Scientist: This site on a bacterial DUF6630 domain-containing protein is crowded with carboxylates, with basic residues and exposed backbone among them. How does a 63-residue minibinder compete with water for such a surface?

Target: MESPDNSPIYKIAAEISNADAKLLSEISECLLHTSNYFHNHLENYENRGMEEERDIDEIRWIGMVDSLIEHGYVCECDYKEELDEVLSCIKVLKGVRNENLPLEPDWFDEEDEITDWCETIDQNWQPQDMCIAAIDIGSDSYVMFACRRDSFKTLCEYAEEAGYRIDLACNM

Starting binder: GLTEEQEELLEEMEELAEEVGYEDLSAKEQKAFKLYWAKRIGLPLPHIRRQMYFIRERLRRRR

Predicted starting complex, target first:
């Protein structure tokens, strides 16, 4: 790879994190020196069942996601997680806290599903031009972040360019 | 890598998921299924979530 700035993965991380310098330094290491990054974060990969350095593209995609989680921009919830846990996961995201986005428990019916809750979040975040988006990592989980609506289409296009998927959390 | 015992238990998990209709289980049952097998196999929950994703995709394709 000639320059990490040209990678769709770098562009996704930059958009989600508002160009957080420490995060982007980790992403650059992941893209330029993938083997070093893999071995320096081996426990994360092993916990996901990725113990061998086989698929460089997947290592980079998962590396981006795990770095975003570590830095507080992305959270991962079980596919069938309960409302309280989902809201706790979302409300501590830097994208939520930095934008002072509202997140009120009484918006939700706890008997609904995470896709319904995420659709409700999208509706309530319209005044702030925000939505809750998700990154597909091939896991029985939702990997979510607070997304500016004017960036959403571009993020989906970068993910597609990388060979992966970003969509609204309610559409995952 | 995985031990032979762990690989056999993962196969057993997949067979049970197919037999019980994992996608039709309640949310609490699906979560309990993953927690039970993570403990029984001795694997972290993220590993099981990755396995259940592939199992779910196979079951869905059969329809």
């Amino acid at each position: 790879m000639e320059s990490p700035d040209n990678s769709p993965i770098y562009k996704i991380a930059a958009e989600i994190s508002n160009a957080d310098a420490k995060l982007l330094s980790e992403i650059s290491e992941c893209l330029l020196h993938t083997s070093n990054y893999f071995h320096n974060h081996l426990e994360n990969y092993e916990n996901r069942g990725m113990e061998e350095e086989r698929d460089i593209d997947e290592i980079r995609w998962i590396g981006m996601v795990d770095s975003l989680i570590e830095h507080g921009y992305v959270c991962e919830c079980d596919y069938k997680e309960e409302l309280d846990e989902v809201l706790s996961c979302i409300k501590v995201l830097k994208g939520v806290r930095n934008e002072n986005l509202p997140l009120e428990p009484d918006w939700f019916d706890e008997e609904d599903e995470i896709t319904d809750w995420c659709e409700t979040i999208d509706q309530n975040w319209q005044p702030q031009d925000m939505c809750i988006a998700a990154i597909d990592i091939g896991s029985d989980s939702y990997v979510m972040f607070a997304c500016r609506r004017d960036s959403f289409k571009t993020l989906c296009e970068y993910a597609e360019e990388a060979g992966y998927r970003i969509d609204l959390a309610c559409n995952m | 890598g995985l031990t032979e015992e762990q690989e056999e238990l993962l196969e057993e998990m997949e067979e049970l998921a197919e037999e019980v209709g994992y996608e039709d289980l309640s949310a609490k049952e699906q979560k309990a299924f993953k927690l039970y097998w993570a403990k029984r196999i001795g694997l972290p929950l993220p590993h099981i979530r990755r396995q259940m994703y592939f199992i779910r995709e196979r079951l869905r394709r059969r329809r």

Colleague: All the structures and outcomes here are computed, not measured. Each step is compared with the reference, the best design so far.

Scientist: Is binding preserved with the binder substitutions Tyr22Leu, His47Ile and Arg56Phe?

Colleague: No, predicted binding is greatly reduced, with no reliable pose. Leucine cannot make loop residue Tyr22's hydrogen bond to target Asp140, nor phenylalanine Arg56's salt bridge to it. His47, like Arg56 in helix 3, normally rests against target Arg48 and Gly49. Any of these changes could matter.

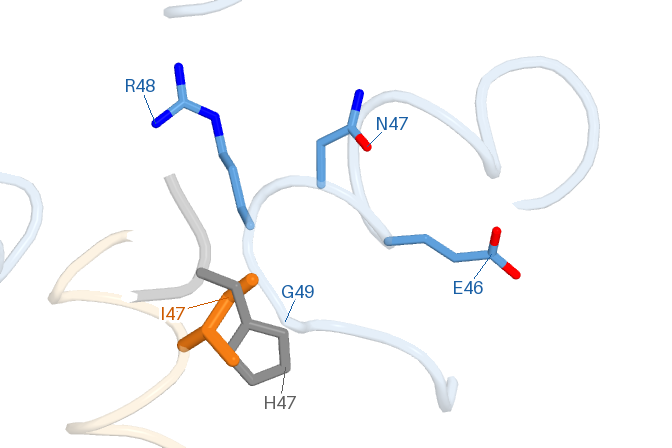
His47Ile beside target Asn47, Arg48 and Gly49, with the old side chain gray, the new orange and target residues blue. Here and below, any dashes link polar atoms that lie close in one sampled model; a bond that most other predictions lack is treated as absent in the text.

Scientist: Which binds more tightly, the reference or Lys31Arg with Lys39Glu and Tyr53Phe?

Colleague: The variant is predicted to, and becomes the reference. In helix 2, Arg31 trades lysine's salt bridge to target Glu81 for one to Glu82, and hydrogen-bonds to the target's Lys80 backbone. Its branched guanidinium may suit that loop, though credit is shared. Phe53, in helix 3, still lies against target Gly138 and Ser139; position 39 makes no steady contact.

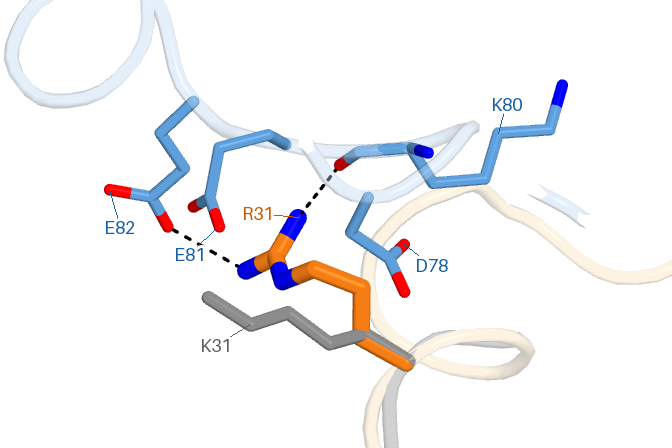
Lys31Arg near target Lys80, Glu81 and Glu82.

Scientist: Are Leu45Ile, Pro46Lys and Phe53Trp, all in helix 3, worth pursuing?

Colleague: Yes, modelled binding improves, and they carry forward. Trp53 keeps the same neighbours, perhaps covering them better with its larger ring. Lys46 replaces proline against target Arg48, bringing like charges close, while position 45 remains uninvolved. The contacts don't clearly explain the gain.

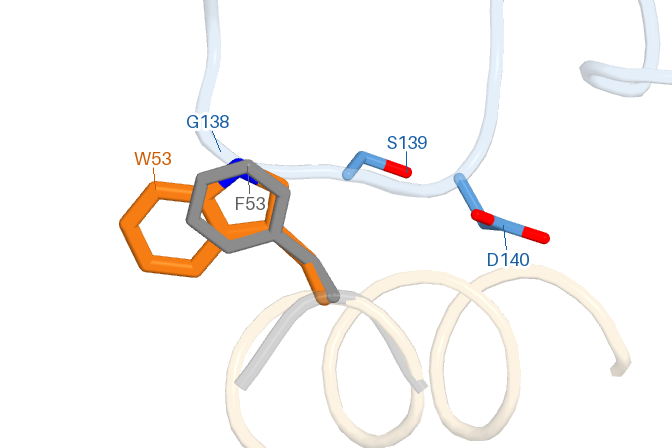
Phe53Trp beside target Gly138, Ser139 and Asp140.

Scientist: Does Lys46Ser with His47Arg help or hurt?

Colleague: It hurts predicted binding, so the reference stays. Ser46 hydrogen-bonds to the target's Asn47 backbone and Arg47 pairs with target Glu51, but both stop packing against target Arg48. The binder's Gly1 and Arg50 also lose contacts with target Glu51 and Met50, respectively. The new polar bonds apparently don't compensate.

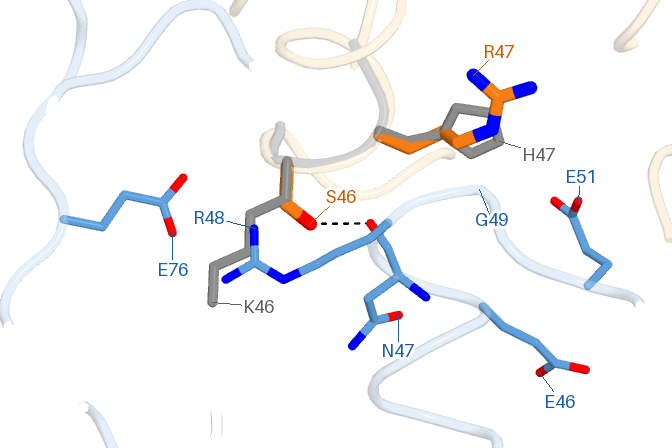
His47Arg and Lys46Ser near target Asn47, Arg48 and Glu51.

Scientist: Could you say whether Trp37Phe with Arg49Tyr is favourable?

Colleague: Yes, the prediction favours it, making it the reference. In helix 3, Tyr49 gives up arginine's salt bridge to target Asp78, but keeps the backbone hydrogen bond to Asp140, packs against both aspartates and reaches Ser141. Binder Arg31 gains packing on target Asp78 and Glu81, and binder Lys46 on Glu76. Shape may outweigh charge here, although Phe37, in helix 2 without steady target contact, could contribute.

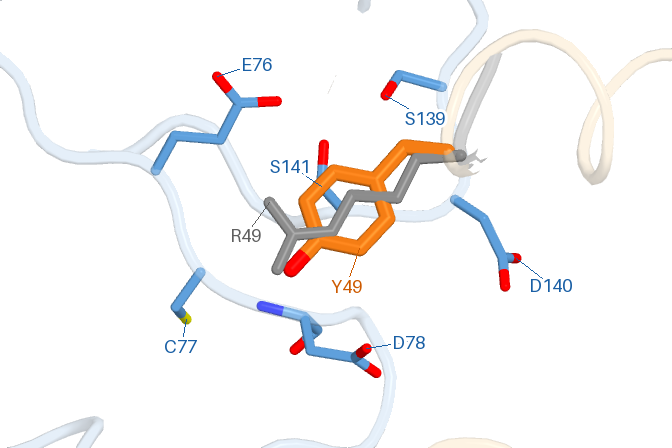
Arg49Tyr among target Asp78, Asp140 and Ser141.

Scientist: Does binding survive Tyr22Phe, Gln30Pro and Arg31Glu?

Colleague: It is predicted to fall sharply, leaving no dependable pose. Phe22 lacks the hydroxyl that bonds to target Asp140. Proline may distort helix 2 where Gln30 meets target Lys80, and Glu31 would face acidic neighbours.

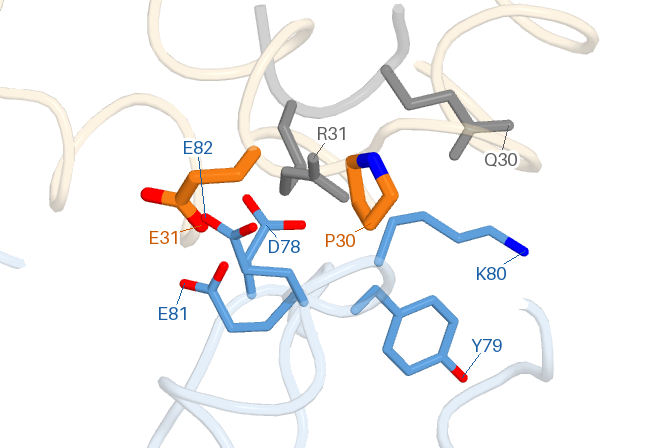
Arg31Glu and Gln30Pro, overlaid on the reference pose, near target Lys80, Glu81 and Glu82.

Scientist: Which is tighter, Lys34Arg with Trp53Arg or the reference?

Colleague: The reference, by a wide computed margin; the variant's placement is uncertain. Lys34, in helix 2, bridges target Asp78 and Asp140, where bulkier arginine may fit poorly. Arg53 also removes the ring covering target Gly138 and Ser139.

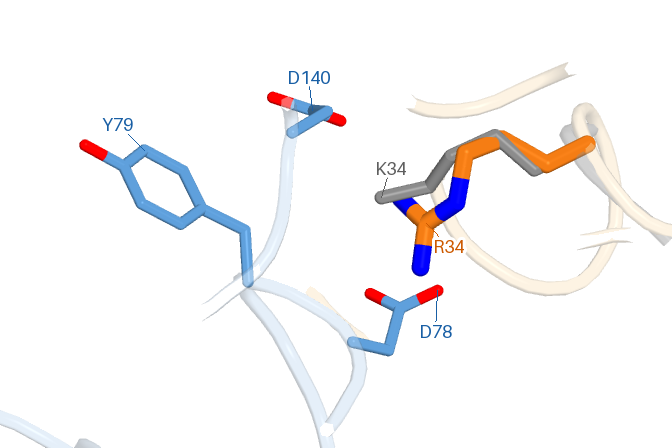
Lys34Arg, overlaid on the reference pose, near target Asp78 and Asp140.

Scientist: Is Arg31Lys with Lys34Met worth pursuing?

Colleague: No, expected binding is far worse, without a trustworthy pose. Methionine resembles lysine in length but cannot form its salt bridges to the target's aspartates. Lys31 keeps its charge but lacks arginine's spread of hydrogen-bond donors.

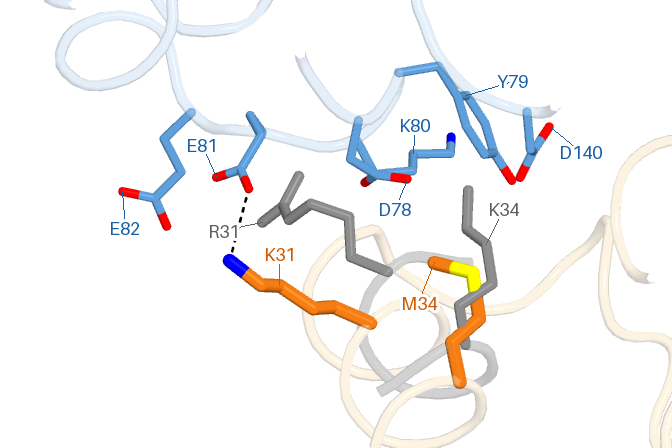
Arg31Lys and Lys34Met near target Asp78, Glu81 and Asp140.

Scientist: Do Gln30Arg, His47Asn and Arg56Met help or hurt?

Colleague: They hurt badly in the prediction. Arg30 loses contact with target Lys80, possibly through repulsion. Met56 loses both the packing on target Tyr79 and the Asp140 salt bridge. The binder's new Asn47 retains the backbone bond to the target's Asn47 but leaves Gly49. Binder Arg31's backbone bond to target Lys80 also disappears.

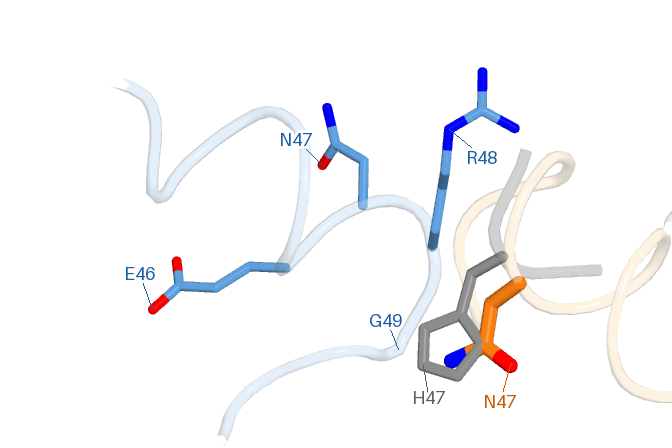
His47Asn beside target Asn47, Arg48 and Gly49.

Scientist: Is the combination of Arg31His, Lys46Glu and Arg56Phe favourable?

Colleague: No, it is modelled as strongly unfavourable, with no convincing pose. Histidine is shorter than arginine and mostly neutral. Glu46 might suit target Arg48, but would repel target Glu76, with which Lys46 now forms a salt bridge. Phe56 again removes a charge facing target Asp140.

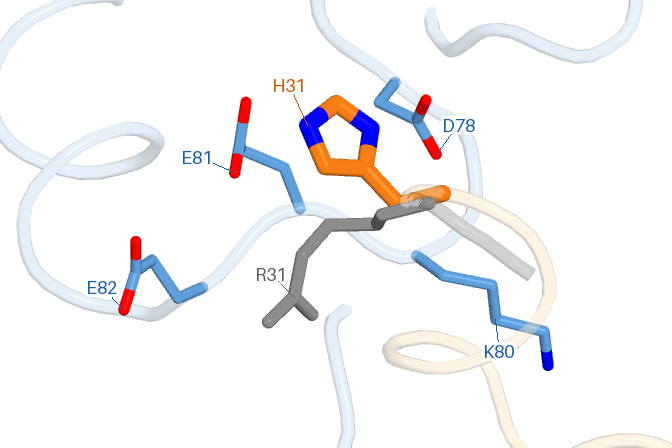
Arg31His, overlaid on the reference pose, near target Asp78, Lys80 and Glu82.

Scientist: Is binding preserved with Leu2Phe, Tyr22Arg and Lys46Gly?

Colleague: No, it drops steeply in the prediction, and the pose is unresolved. Leu2, in the opening loop, only grazes target Glu51. Arg22 may not reproduce tyrosine's geometry at target Asp140, while Gly46 has no side chain to reach target Glu76 and may loosen helix 3.

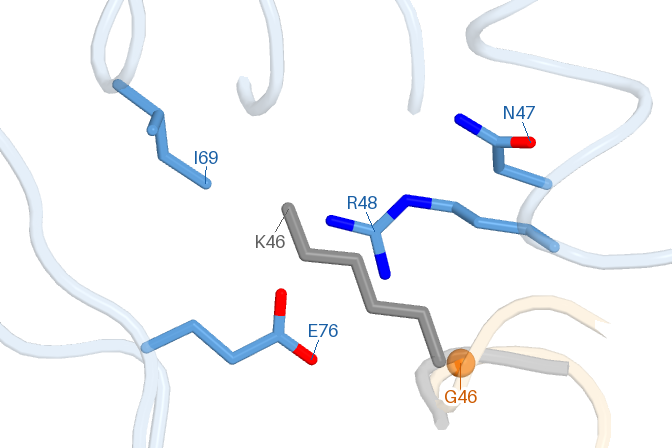
Lys46Gly, overlaid on the reference pose, near target Arg48 and Glu76.

Scientist: How does Arg31Lys with Lys46Ser compare with the reference?

Colleague: The reference is predicted to bind more tightly. Lys31 pairs with target Glu81 but loses Lys80 and Glu82. Ser46 exchanges target Arg48 and Glu76 for the Asn47 backbone. Binder Tyr49 and Arg50 gain contacts, but His47 leaves target Arg48. The longer side chains seem to span the site better.

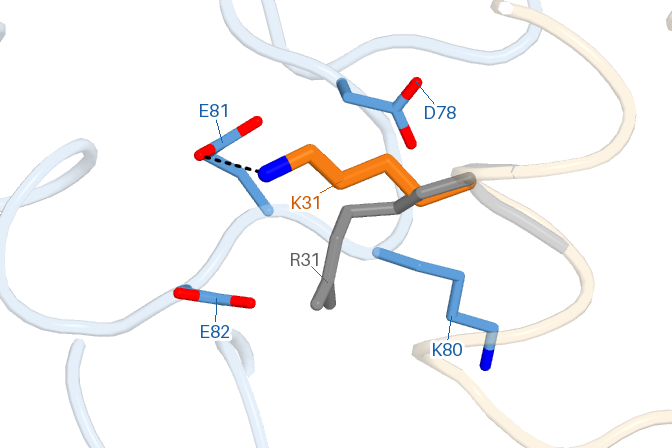
Arg31Lys near target Asp78, Lys80, Glu81 and Glu82.

Scientist: Are Ala27Pro, Arg31Asn and Lys34Arg worth pursuing?

Colleague: No, computed binding is far worse, and the binder sits differently. Position 27 leaves target Lys80 and just brushes Asn47 and Arg48. Asn31 moves to target Gly49, and Arg34 abandons the aspartates for the target's Gly138 backbone. Helix 2 loses its usual anchors, perhaps partly because proline distorts it.

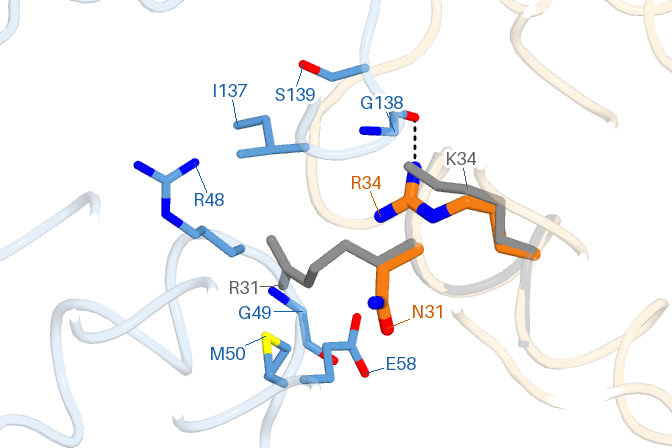
Arg31Asn and Lys34Arg near target Gly49 and Gly138, with the old binder overlaid on the new pose.

Scientist: Do Leu2Phe, Arg31Met and Arg50Met help or hurt?

Colleague: They hurt predicted binding greatly, and no pose is credible. Besides enlarging peripheral Leu2, they remove Arg31's hydrogen bonding and the salt bridge from Arg50, in helix 3, to target Glu58. Methionine can replace neither.

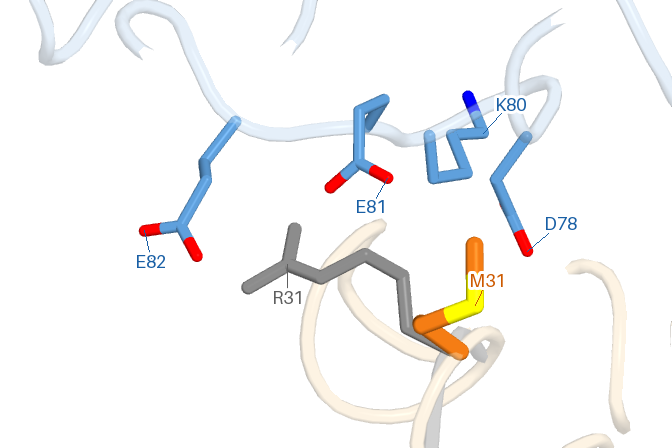
Arg31Met, overlaid on the reference pose, near target Lys80, Glu81 and Glu82.

Scientist: Would Ala27Thr, Arg31Tyr and Arg56Ser be favourable?

Colleague: No, the prediction is highly unfavourable and offers no secure pose. Branched threonine may crowd target Lys80, tyrosine brings no charge to the acidic loop, and serine is probably too short to reach target Tyr79 or Asp140.

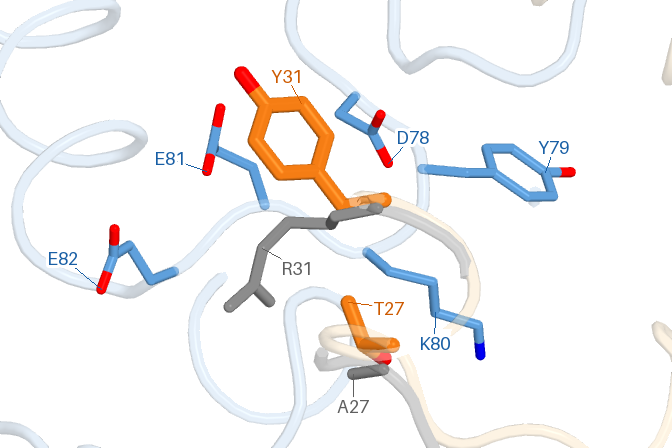
Arg31Tyr and Ala27Thr, overlaid on the reference pose, near target Asp78, Lys80 and Glu81.

Scientist: Does binding hold with Gly1Ser, Arg31Glu and Arg56Gln?

Colleague: No, it is expected to weaken drastically, again without a reliable placement. Gly1 bonds to target Glu51 through backbone, which serine could in principle retain. Charge reversal at 31 and charge loss at 56 are likelier causes.

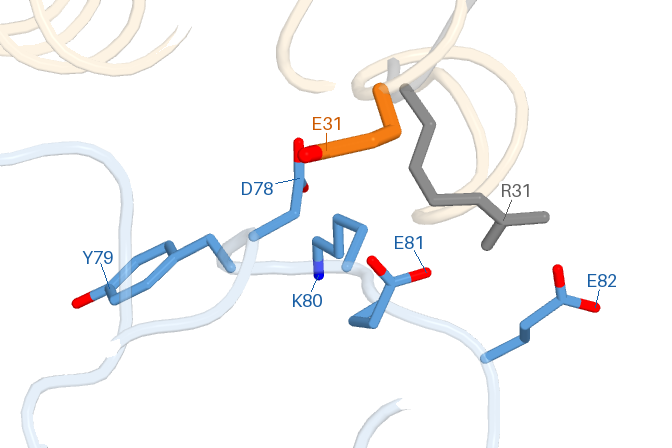
Arg31Glu, overlaid on the reference pose, near target Asp78, Glu81 and Glu82.

Scientist: Which binds more tightly, the reference or Arg31Leu with Lys46Ser and Tyr49Arg?

Colleague: The reference, by far, in the prediction. Leu31 only skims target Asp78, and Ser46 again swaps target Arg48 and Glu76 for the Asn47 backbone. Arg49 restores the salt bridge to target Asp78 but loses Ser141. That bridge and a new bond from binder Gln30 to target Tyr79 seem insufficient.

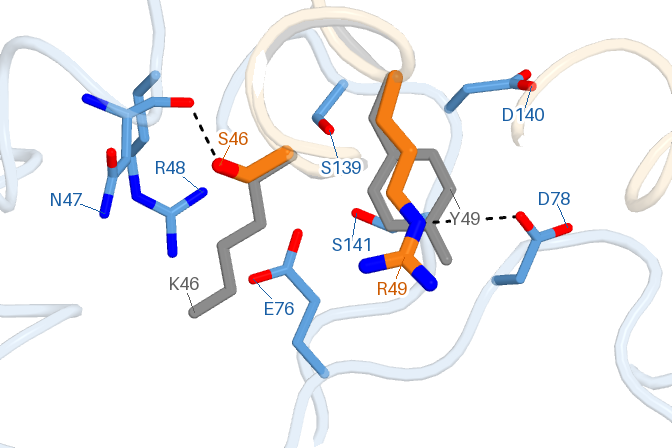
Tyr49Arg and Lys46Ser near target Asn47, Glu76, Asp78 and Ser141.

Scientist: Which design is best overall?

Colleague: The one carrying Lys31Arg, Trp37Phe, Lys39Glu, Leu45Ile, Pro46Lys, Arg49Tyr and Tyr53Trp. Its predicted binding is far better than the starting binder's, with a confidently modelled interface.

Final binder: GLTEEQEELLEEMEELAEEVGYEDLSAKEQRAFKLYFAERIGLPIKHIYRQMWFIRERLRRRR

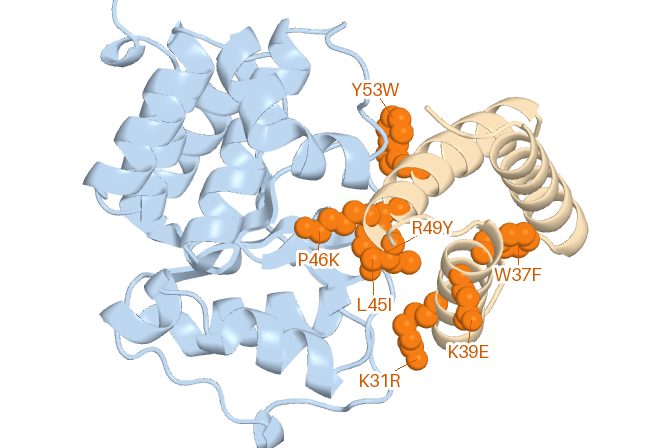
The final complex, with the target pale blue, the binder pale orange and side chains differing from the start as orange spheres.

Scientist: So what does this target want from a binder?

Colleague: The predictions favour well-placed positive charges: Arg31 at the target's Lys80–Glu82 loop, Lys34 between Asp78 and Asp140, Lys46 at Glu76, Arg50 at Glu58 and Arg56 at Asp140. They also favour rings on the binder, with Tyr49 against target Asp78 and Ser141, Trp53 over Gly138 and Ser139, His47 along Arg48 and Gly49, and Tyr22 hydrogen-bonding to Asp140.

They disfavour removing or reversing those charges, shortening position 46, putting proline at 27 or 30, and assuming that lysine and arginine are interchangeable. Since every step combines substitutions, each preference is an inference.